User: The target is UPF0102 protein FIV46_09890 from Alphaproteobacteria, and the binder is a nanobody. Both are numbered sequentially along the chains shown.
Target sequence: MGSRRRKKAYQKGVLAEIVAAAWLNLKGYRIRERRFKCSYGEIDLIAERGKTIIFVEVKARGTAQEAAEAIQRPQRQRISRAANWYIARHLPEADAAHFGYRFDSILLVPWRWPCHILDAWQEES
Starting nanobody, the first template: QVQLVESGGGLVQAGGSLTLSCVASGRTSSIYIMGWFRQAPGKEREFVAAINTRRGNTNYADSVKGRFTISRDDAKNTVYLQMNSLKPEETAVYYCAASRYPIINDAEDMYHYWGQGTQVTVSS

A model of the two together, with the target as the first chain:
């Protein structure tokens, strides 16, 4: 009865981001930002490993089907704008040229391990 | 400190083709993205296509996918927009734009340098 209310607790919120950040830490990423906000949008997590910076959308849903739904173009565009703003503010131009950038998702569904999807979307070509 | 000059605009019949060019000069080493926007009379300027000058990946507005192709010269200072199967509603001033940001985006405020524009007119 009350266990179904935990589905809503996994939706984009503080607990979901904490779990996702911990998962990334276990995989060797260093968290640069959590819940990064700017006028163009927000990014749930920004992390780095080696010469790669990842911009992560955390999807907390009640079922795996809901969590696996594709991120829609308007949201992808907002995340991309925020990522560019972050890079411009936090990386000197010379350093920015040497990093790789990737957009990932972390799917969180109750009673299942986090699912880290690398390269969940790219700049559309 | 970067100048963009468009060329290739003109009059074309519906269903026809046209190639636009944009030449960049000045401090072009700071440019990651080059692309095209267009503005029809009475409408807001809209994204058409862009290319990452270092990675080579491209992005297109949904309305032009499959008909338009953006490319660049190996010399890295010129980009082209090949426009095929043109429609009358694509009549607009086409602007070249360039960005110092490394990720392609369709929002015009992400672009730092702009050309003067070239008129494309598609007759029915």
């Amino acid at each position: 009865m009350g266990s179904r209310r935990r589905k809503k607790a996994y939706q984009k919120g503080v607990l979901a981001e904490i779990v996702a950040a911990a998962w990334l830490n276990l995989k060797g990423y260093r968290i640069r930002e959590r819940r990064f906000k700017c006028s163009y949008g927000e990014i749930d997590l920004i992390a780095e490993r080696g010469k790669t910076i990842i911009f992560v959308e955390v999807k907390a849903r009640g079922t795996a089907q809901e969590a696996a739904e594709a991120i829609q173009r308007p949201q992808r565009q907002r995340i991309s704008r925020a990522a560019n703003w972050y890079i411009a503010r936090h990386l000197p131009e010379a350093d920015a040229a040497h990093f790789g950038y990737r957009f990932d998702s972390i799917l969180l569904v109750p009673w299942r391990w986090p699912c880290h999807i690398l390269d969940a979307w790219q700049e559309e070509s | 400190q970067v100048q963009l000059v468009e060329s290739g605009g003109g009059l074309v019949q519906a269903g026809g083709s046209l190639t636009l060019s944009c030449v960049a000069s000045g401090r072009t080493s700071s440019i990651y993205i080059m692309g095209w926007f267009r503005q029809a009379p009475g409408k807001e300027r809209e994204f058409v296509a862009a290319i990452n000058t270092r990675r080579g990946n491209t992005n297109y507005a949904d309305s032009v996918k499959g008909r338009f192709t953006i490319s660049r010269d190996d010399a890295k200072n010129t980009v082209y927009l090949q426009m095929n199967s043109l429609k009358p509603e694509e009549t607009a001033v086409y602007y070249c734009a360039a960005s110092r940001y490394p990720i392609i985006n369709d929002a015009e405020d992400m672009y730092h340098y702009w050309g003067q524009g070239t008129q494309v007119t598609v007759s029915s």
Every verdict on binding here is a prediction that rests on a modelled interface; the structures are computed too, and nothing has been measured. First variant: in CDR3, the nanobody's Asp106 to Tyr. How does it fare?

Model: The predicted effect of Asp106 to Tyr is negative, so the template stays as it is. In the template, the nanobody's Asp106 forms a salt bridge with the target's Arg73, on a helix, and hydrogen-bonds to the target's Gln77. The model can't place Tyr106 reliably, so its new contacts are unknown. A likely reason is charge: tyrosine is neutral and can't replace the salt bridge to Arg73.

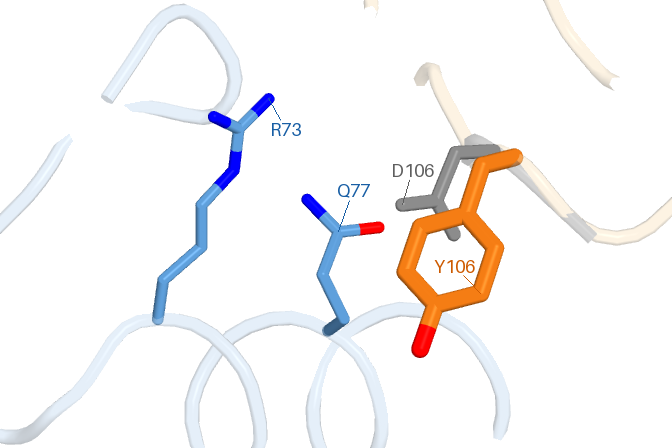
Asp106 to Tyr near the target's Arg73 and Gln77, with the old side chain in gray, the new one in orange and the target's residues in blue. Only one of the repeated predictions is pictured each time, with dashes for its possible hydrogen bonds; some don't hold up in repeat predictions, and the text doesn't count them.

User: Next to it in CDR3 is Ala107. What does the mutation Ala107 to Asp do on the same template?

Model: Ala107 to Asp also has a negative predicted effect, and it is not kept. The nanobody's Ala107 rests against the target's Arg81. On charge alone, an aspartate facing an arginine looks attractive, but the variant has no dependable modelled pose to show whether the two ever pair. The contacts leave this result unexplained.

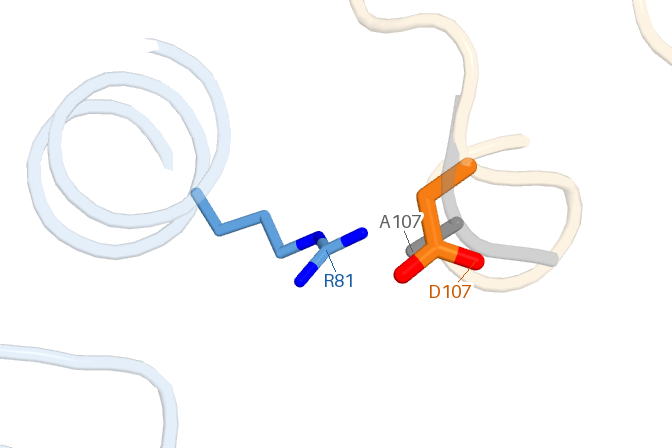
Ala107 to Asp near the target's Arg81.

User: Now two mutations together: Thr58 to Ser in CDR2 and Asn105 to Gln in CDR3.

Model: For Thr58 to Ser with Asn105 to Gln, the predicted effect is negative, and the template is unchanged. The nanobody's Thr58 only grazes the target's Glu123, Glu124 and Ser125. Its Asn105 does more, with a side-chain hydrogen bond to the backbone of the target's Gln77 and contact with Arg81. Glutamine keeps the amide but is longer, which may disturb that fit. Neither new residue is placed with confidence, though, and the pair can't be separated.

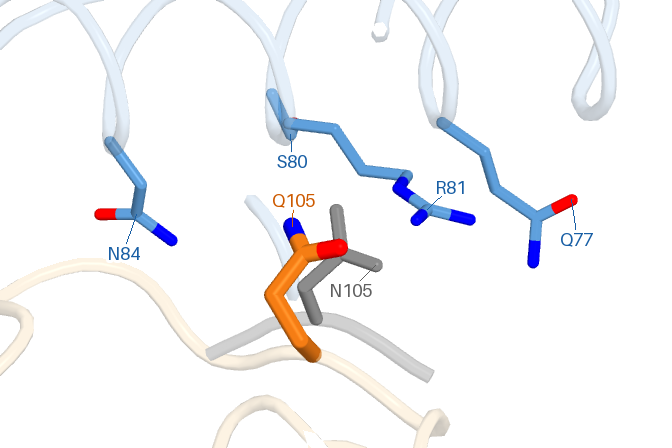
Asn105 to Gln near the target's Gln77, Ser80, Arg81 and Asn84.

User: What about Ile103 to Val, still in CDR3? It removes just one carbon.

Model: Ile103 to Val is predicted to have a negative effect, so Ile103 remains. This nanobody residue touches the target's Asn84 and Ile87 on a helix, Phe103 on a strand and Glu123 in a loop, and its backbone hydrogen-bonds to Asn84. The variant's own pose is uncertain. Valine is smaller, so it probably fills this largely nonpolar site less well.

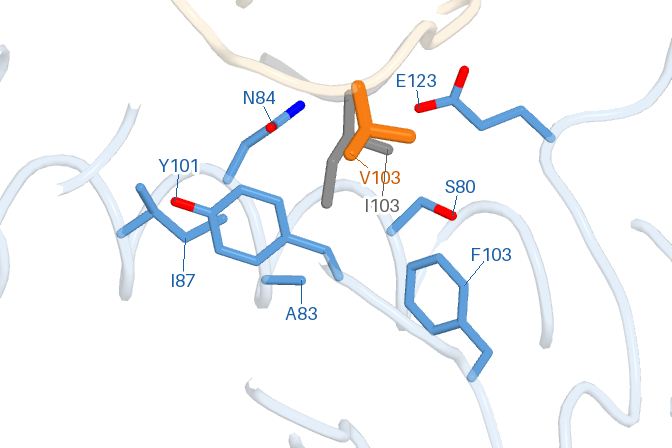
Ile103 to Val, laid onto the template's pose, near the target's Asn84, Ile87, Phe103 and Glu123.

User: Moving to CDR1, try Tyr32 to Met.

Model: Here the predicted effect is positive: Tyr32 to Met becomes part of the template. The contacts alone would not suggest it. The nanobody's Tyr32 hydrogen-bonds to the backbone of the target's Ala97 and lies against that residue, whereas Met32 only brushes it. Methionine is nonpolar, which may suit the alanine surface, but the visible contacts shrink and don't account for the gain.

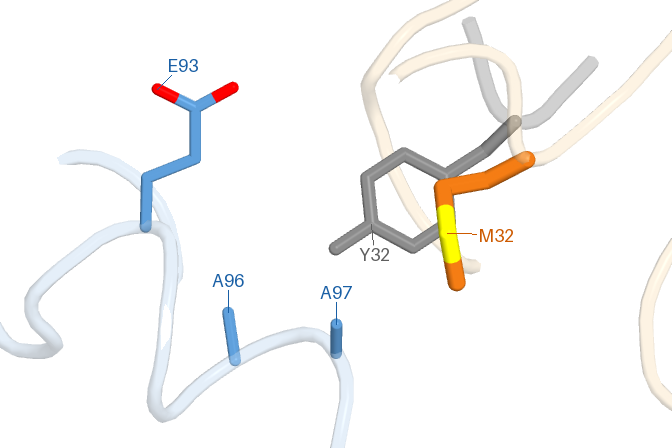
Tyr32 to Met near the target's Glu93, Ala96 and Ala97.

User: With Met32 in the template, combine Thr58 to Ser in CDR2 with Asp109 to His in CDR3.

Model: Thr58 to Ser plus Asp109 to His has a strongly negative predicted effect, and neither mutation is carried forward. The nanobody's Thr58 shares a backbone-to-backbone hydrogen bond with the target's Glu124, and its Asp109 forms a salt bridge with the target's Arg81. No trustworthy placement emerges for either replacement. Losing the negative charge opposite Arg81 is a plausible cause, but the mutations are tested only as a pair.

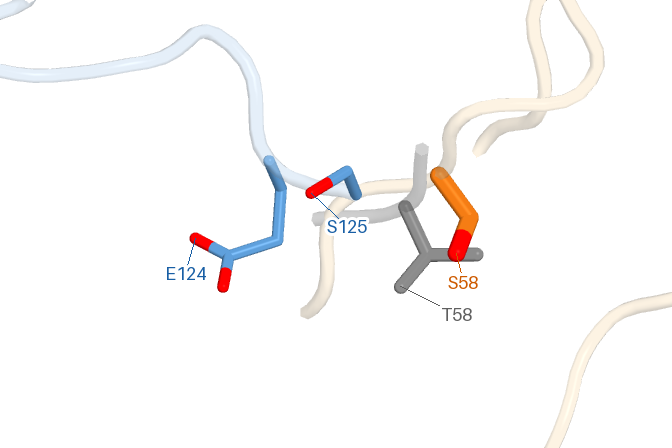
Thr58 to Ser near the target's Glu124 and Ser125.

User: Another pair, both in CDR3: Tyr101 to Thr and Asp106 to Glu.

Model: The predicted effect of Tyr101 to Thr with Asp106 to Glu is negative, so the template keeps Tyr101 and Asp106. Glu106 reproduces the old contacts: the salt bridge with the target's Arg73, and a backbone hydrogen bond and packing at Gln77. Thr101 hydrogen-bonds to the target's Asn84 but loses the contact with Ala88 that the nanobody's Tyr101 makes. Tyr60 and Asp62 of the nanobody even gain contacts with Arg73. The smaller threonine may cover the helix less well, though the pairing prevents a firm assignment.

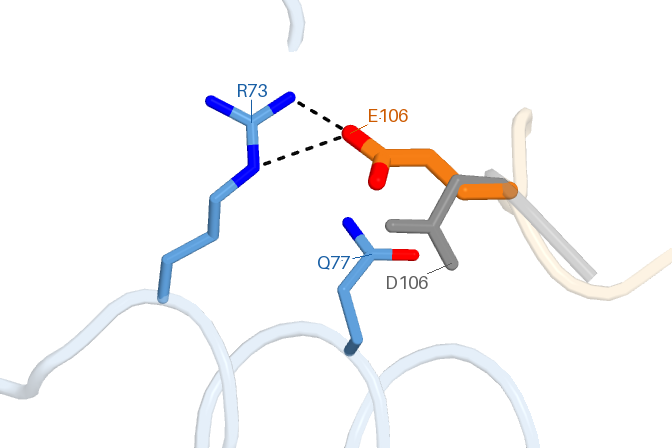
Asp106 to Glu near the target's Arg73 and Gln77.

User: Back to position 105, alone this time: Asn105 to Pro.

Model: A large negative effect is predicted for Asn105 to Pro, and Asn105 stays. In this template, the nanobody's asparagine hydrogen-bonds to both the backbone and the side chain of the target's Gln77, and it touches Arg81. Proline's side chain can't form hydrogen bonds, which probably costs the link to Gln77. The modelled pose is too uncertain to show what takes its place.

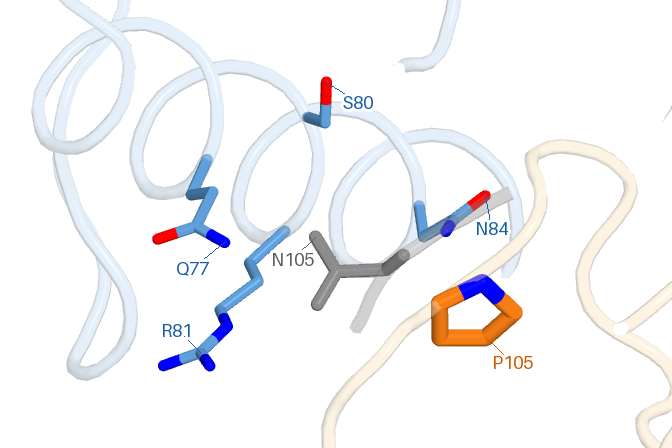
Asn105 to Pro near the target's Gln77, Ser80, Arg81 and Asn84.

User: And Asn105 to Phe, together with Arg54 to Leu in CDR2?

Model: Arg54 to Leu with Asn105 to Phe is again strongly negative by prediction, and the template is untouched. The nanobody's Arg54 makes only slight contact with the target's Ala97, while Asn105 has the Gln77 and Arg81 contacts just described. Phenylalanine, like proline, can't hydrogen-bond through its side chain, which fits the result. Even so, the share owed to Arg54 is unknown, and neither new side chain has a reliable position.

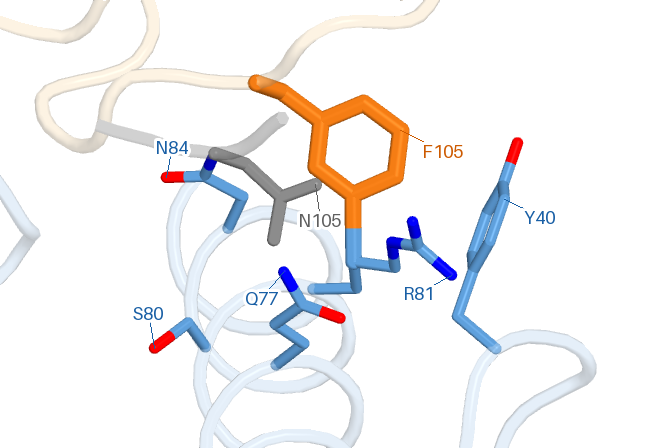
Asn105 to Phe near the target's Tyr40, Gln77, Arg81 and Asn84.

User: Next, two CDR3 mutations at once: Tyr101 to Leu and Ile103 to Phe.

Model: Together, Tyr101 to Leu and Ile103 to Phe have a large positive predicted effect, and both enter the template. Leu101 keeps the contacts with the target's Asn84 and Ala88. Phe103 retains the backbone hydrogen bond to Asn84 and the contacts with Ala83, Phe103 and Glu123, gives up Ile87, and adds the target's Phe55 and Tyr101. The larger aromatic ring probably fills this site better.

The whole nanobody also shifts. Its Met32 now meets the target's Tyr101, Asn52 hydrogen-bonds to Glu123, and Arg55 forms a salt bridge with Asp119. In exchange, Asp106 loses its salt bridge with Arg73, and Ala107 and Met110 lose contact with Arg81. The gain therefore belongs to the pair and the new pose, not to either mutation alone.

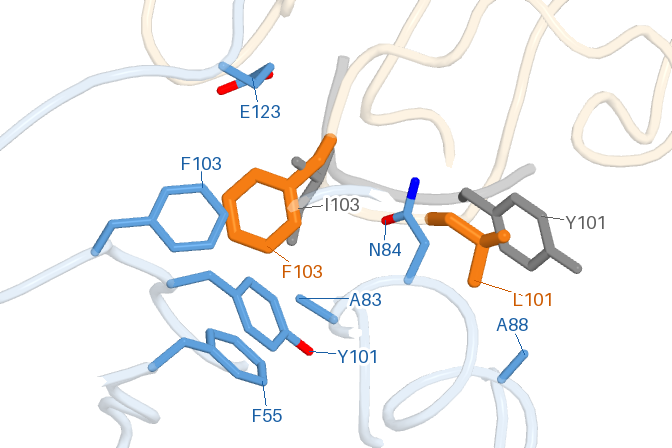
Tyr101 to Leu and Ile103 to Phe near the target's Phe55, Asn84, Ala88, Tyr101 and Phe103.

User: From this new template, take Arg100 to Thr at the start of CDR3.

Model: Arg100 to Thr is predicted to be neutral, and the template keeps Arg100. The nanobody's arginine forms a salt bridge with the target's Glu93, on a helix. Thr100 replaces it with a hydrogen bond to the same glutamate, and the nanobody's Ser30 moves into contact there as well. These substitutes may offset the lost charge pairing.

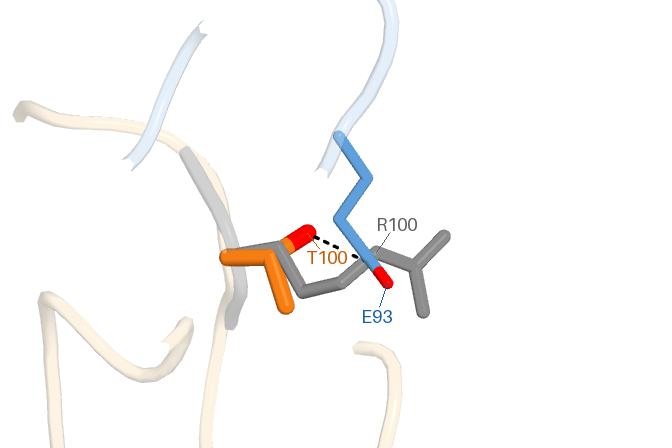
Arg100 to Thr near the target's Glu93.

User: What does a single added hydroxyl do at position 103, with Phe103 to Tyr?

Model: The predicted effect of Phe103 to Tyr is strongly negative, so Phe103 stays. The nanobody's Phe103 is surrounded by the target's Phe55, Ala83, Asn84, Tyr101, Phe103 and Glu123. Tyrosine keeps the aromatic ring but brings a polar hydroxyl, which this mostly nonpolar site may not accommodate. The variant has no settled pose, so the clash of chemistry remains an inference.

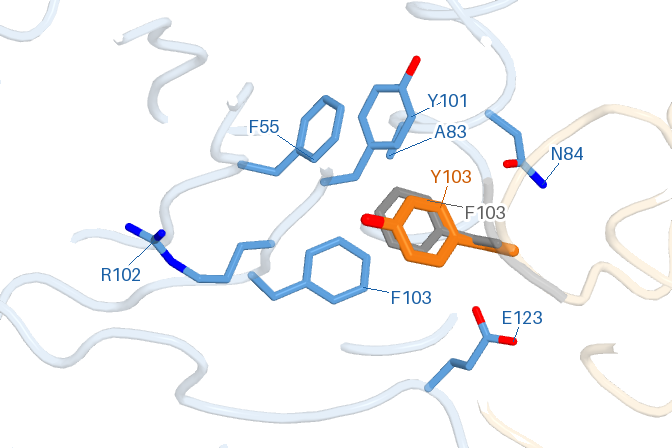
Phe103 to Tyr near the target's Phe55, Ala83, Asn84, Tyr101 and Phe103.

User: Return to position 100 and try Arg100 to His.

Model: Arg100 to His leaves predicted binding about where it was, and it isn't adopted. His100 still touches the target's Glu93 but lacks the salt bridge that Arg100 makes. The nanobody's Ser30 again comes in, this time hydrogen-bonding to Glu93. As with threonine, the neighbouring serine may compensate for the lost pairing.

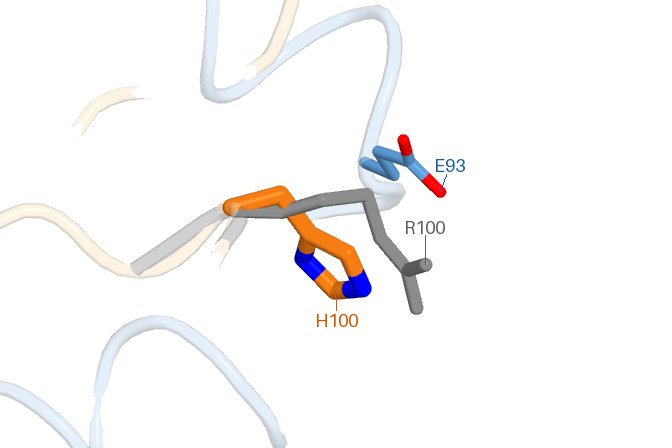
Arg100 to His near the target's Glu93.

User: Now the CDR1 position again: Met32 to Asn.

Model: Met32 to Asn has a strongly negative predicted effect, and Met32 is retained. In the current pose, the nanobody's methionine lies against the target's Ala96 and Tyr101. Asn32 finds no lasting contact with the target. Nearby, the nanobody's Arg54 loses its hydrogen bond to the backbone of Ala97, and Asn59 loses its contacts with Ser125. A small polar side chain is probably a poor match for the nonpolar surface that Met32 covers.

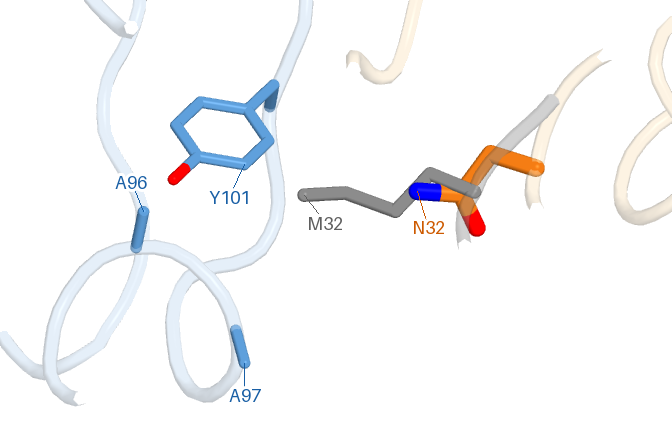
Met32 to Asn near the target's Ala96, Ala97 and Tyr101.

User: Try a pair across two loops: Arg55 to Thr in CDR2 and Asp106 to Glu in CDR3.

Model: Arg55 to Thr with Asp106 to Glu is predicted to be negative, and both original residues stay. The nanobody's Arg55 forms a salt bridge with the target's Asp119 and hydrogen-bonds to the backbone of Tyr101; Thr55 holds on to nothing. Asp106, which pairs with the target's Arg81 in this pose, becomes a glutamate that merely grazes Gln77. The nanobody's Asn57 also switches its hydrogen bond from Glu123 to Gln122. Lost charge pairing probably contributes, but the two sites can't be ranked.

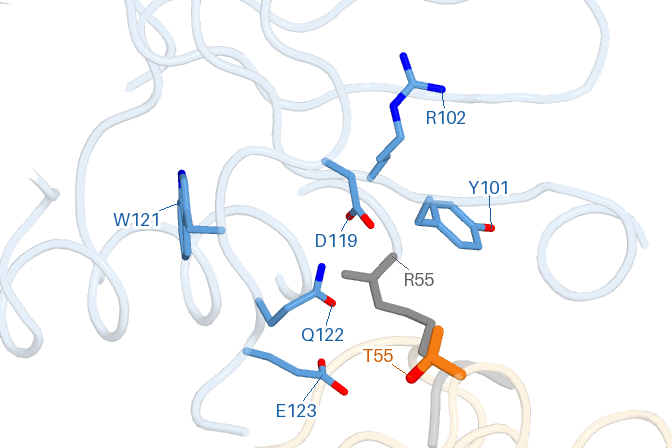
Arg55 to Thr near the target's Tyr101, Asp119, Gln122 and Glu123.

User: And late in CDR3, Met110 to Glu?

Model: Met110 to Glu is predicted to have a positive effect and joins the template. The nanobody's Met110 touches only the target's Tyr40. Glu110 instead forms a salt bridge with the target's Arg81 and a hydrogen bond to Asn84. The nanobody's Asp106 loses its own salt bridge with Arg81, so one acid takes over from another. A negative charge near Arg81, plus the added bond to Asn84, plausibly explains the gain.

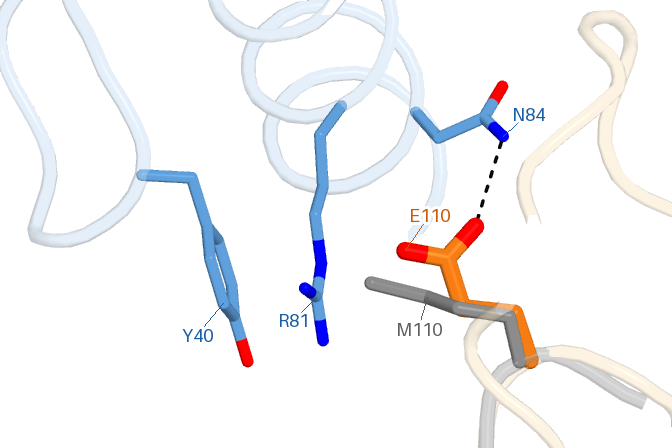
Met110 to Glu near the target's Tyr40, Arg81 and Asn84.

User: Which design stands as the overall best?

Model: The best is the current template, which carries Tyr32 to Met, Tyr101 to Leu, Ile103 to Phe and Met110 to Glu. Its predicted improvement over the starting nanobody is large, and its modelled interface is confident.
Final nanobody: QVQLVESGGGLVQAGGSLTLSCVASGRTSSIMIMGWFRQAPGKEREFVAAINTRRGNTNYADSVKGRFTISRDDAKNTVYLQMNSLKPEETAVYYCAASRLPFINDAEDEYHYWGQGTQVTVSS

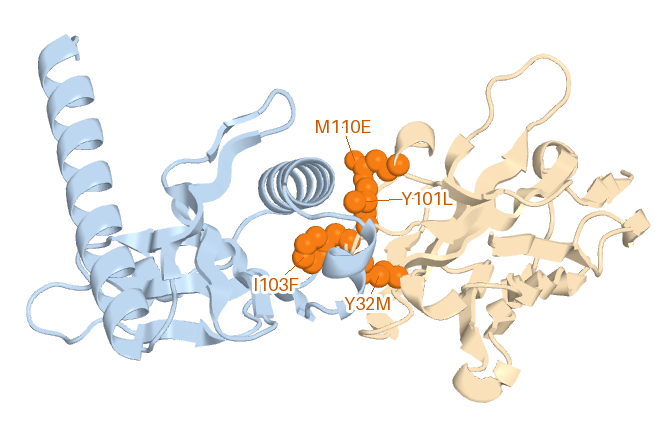
The whole final complex, with the target in pale blue, the nanobody in pale orange and the side chains that differ from the start as orange spheres.

User: So what does this target want from a binder?

Model: The predictions favor a nonpolar centre ringed by matched charges. At the centre is position 103, where the nanobody's side chain meets the target's Phe55, Ala83, Tyr101 and Phe103. Phenylalanine is favored there, though its gain came together with Leu101; valine and tyrosine both fared worse, which argues against losing bulk or adding a hydroxyl. Leucine at 101 suits the helix around Asn84 and Ala88, with the same shared credit. At 32, methionine is favored over both tyrosine and asparagine, so a flexible nonpolar side chain looks best beside Ala96 and the target's Tyr101.

Around this centre, charge matters. An acid at 110 serves the target's Arg81, and Arg55 appears useful opposite Asp119, though it was only replaced alongside Asp106. Position 100 is tolerant: arginine, threonine and histidine all keep contact with Glu93 and score alike. In CDR2, Asn52 and Asn57 hydrogen-bond to Glu123 in the final model, but neither was varied.

The rest of CDR3 calls for caution. Every replacement of Asn105 was unfavorable, most clearly proline, which was tested alone, yet its contacts with Gln77 belong to the earlier pose. Acids are not welcome everywhere near Arg81 either, since aspartate at 107 was predicted to hurt. The approach the predictions favor is to keep the centre nonpolar and well filled, pair charges where the model shows a partner, and avoid polar groups at 32 and 103.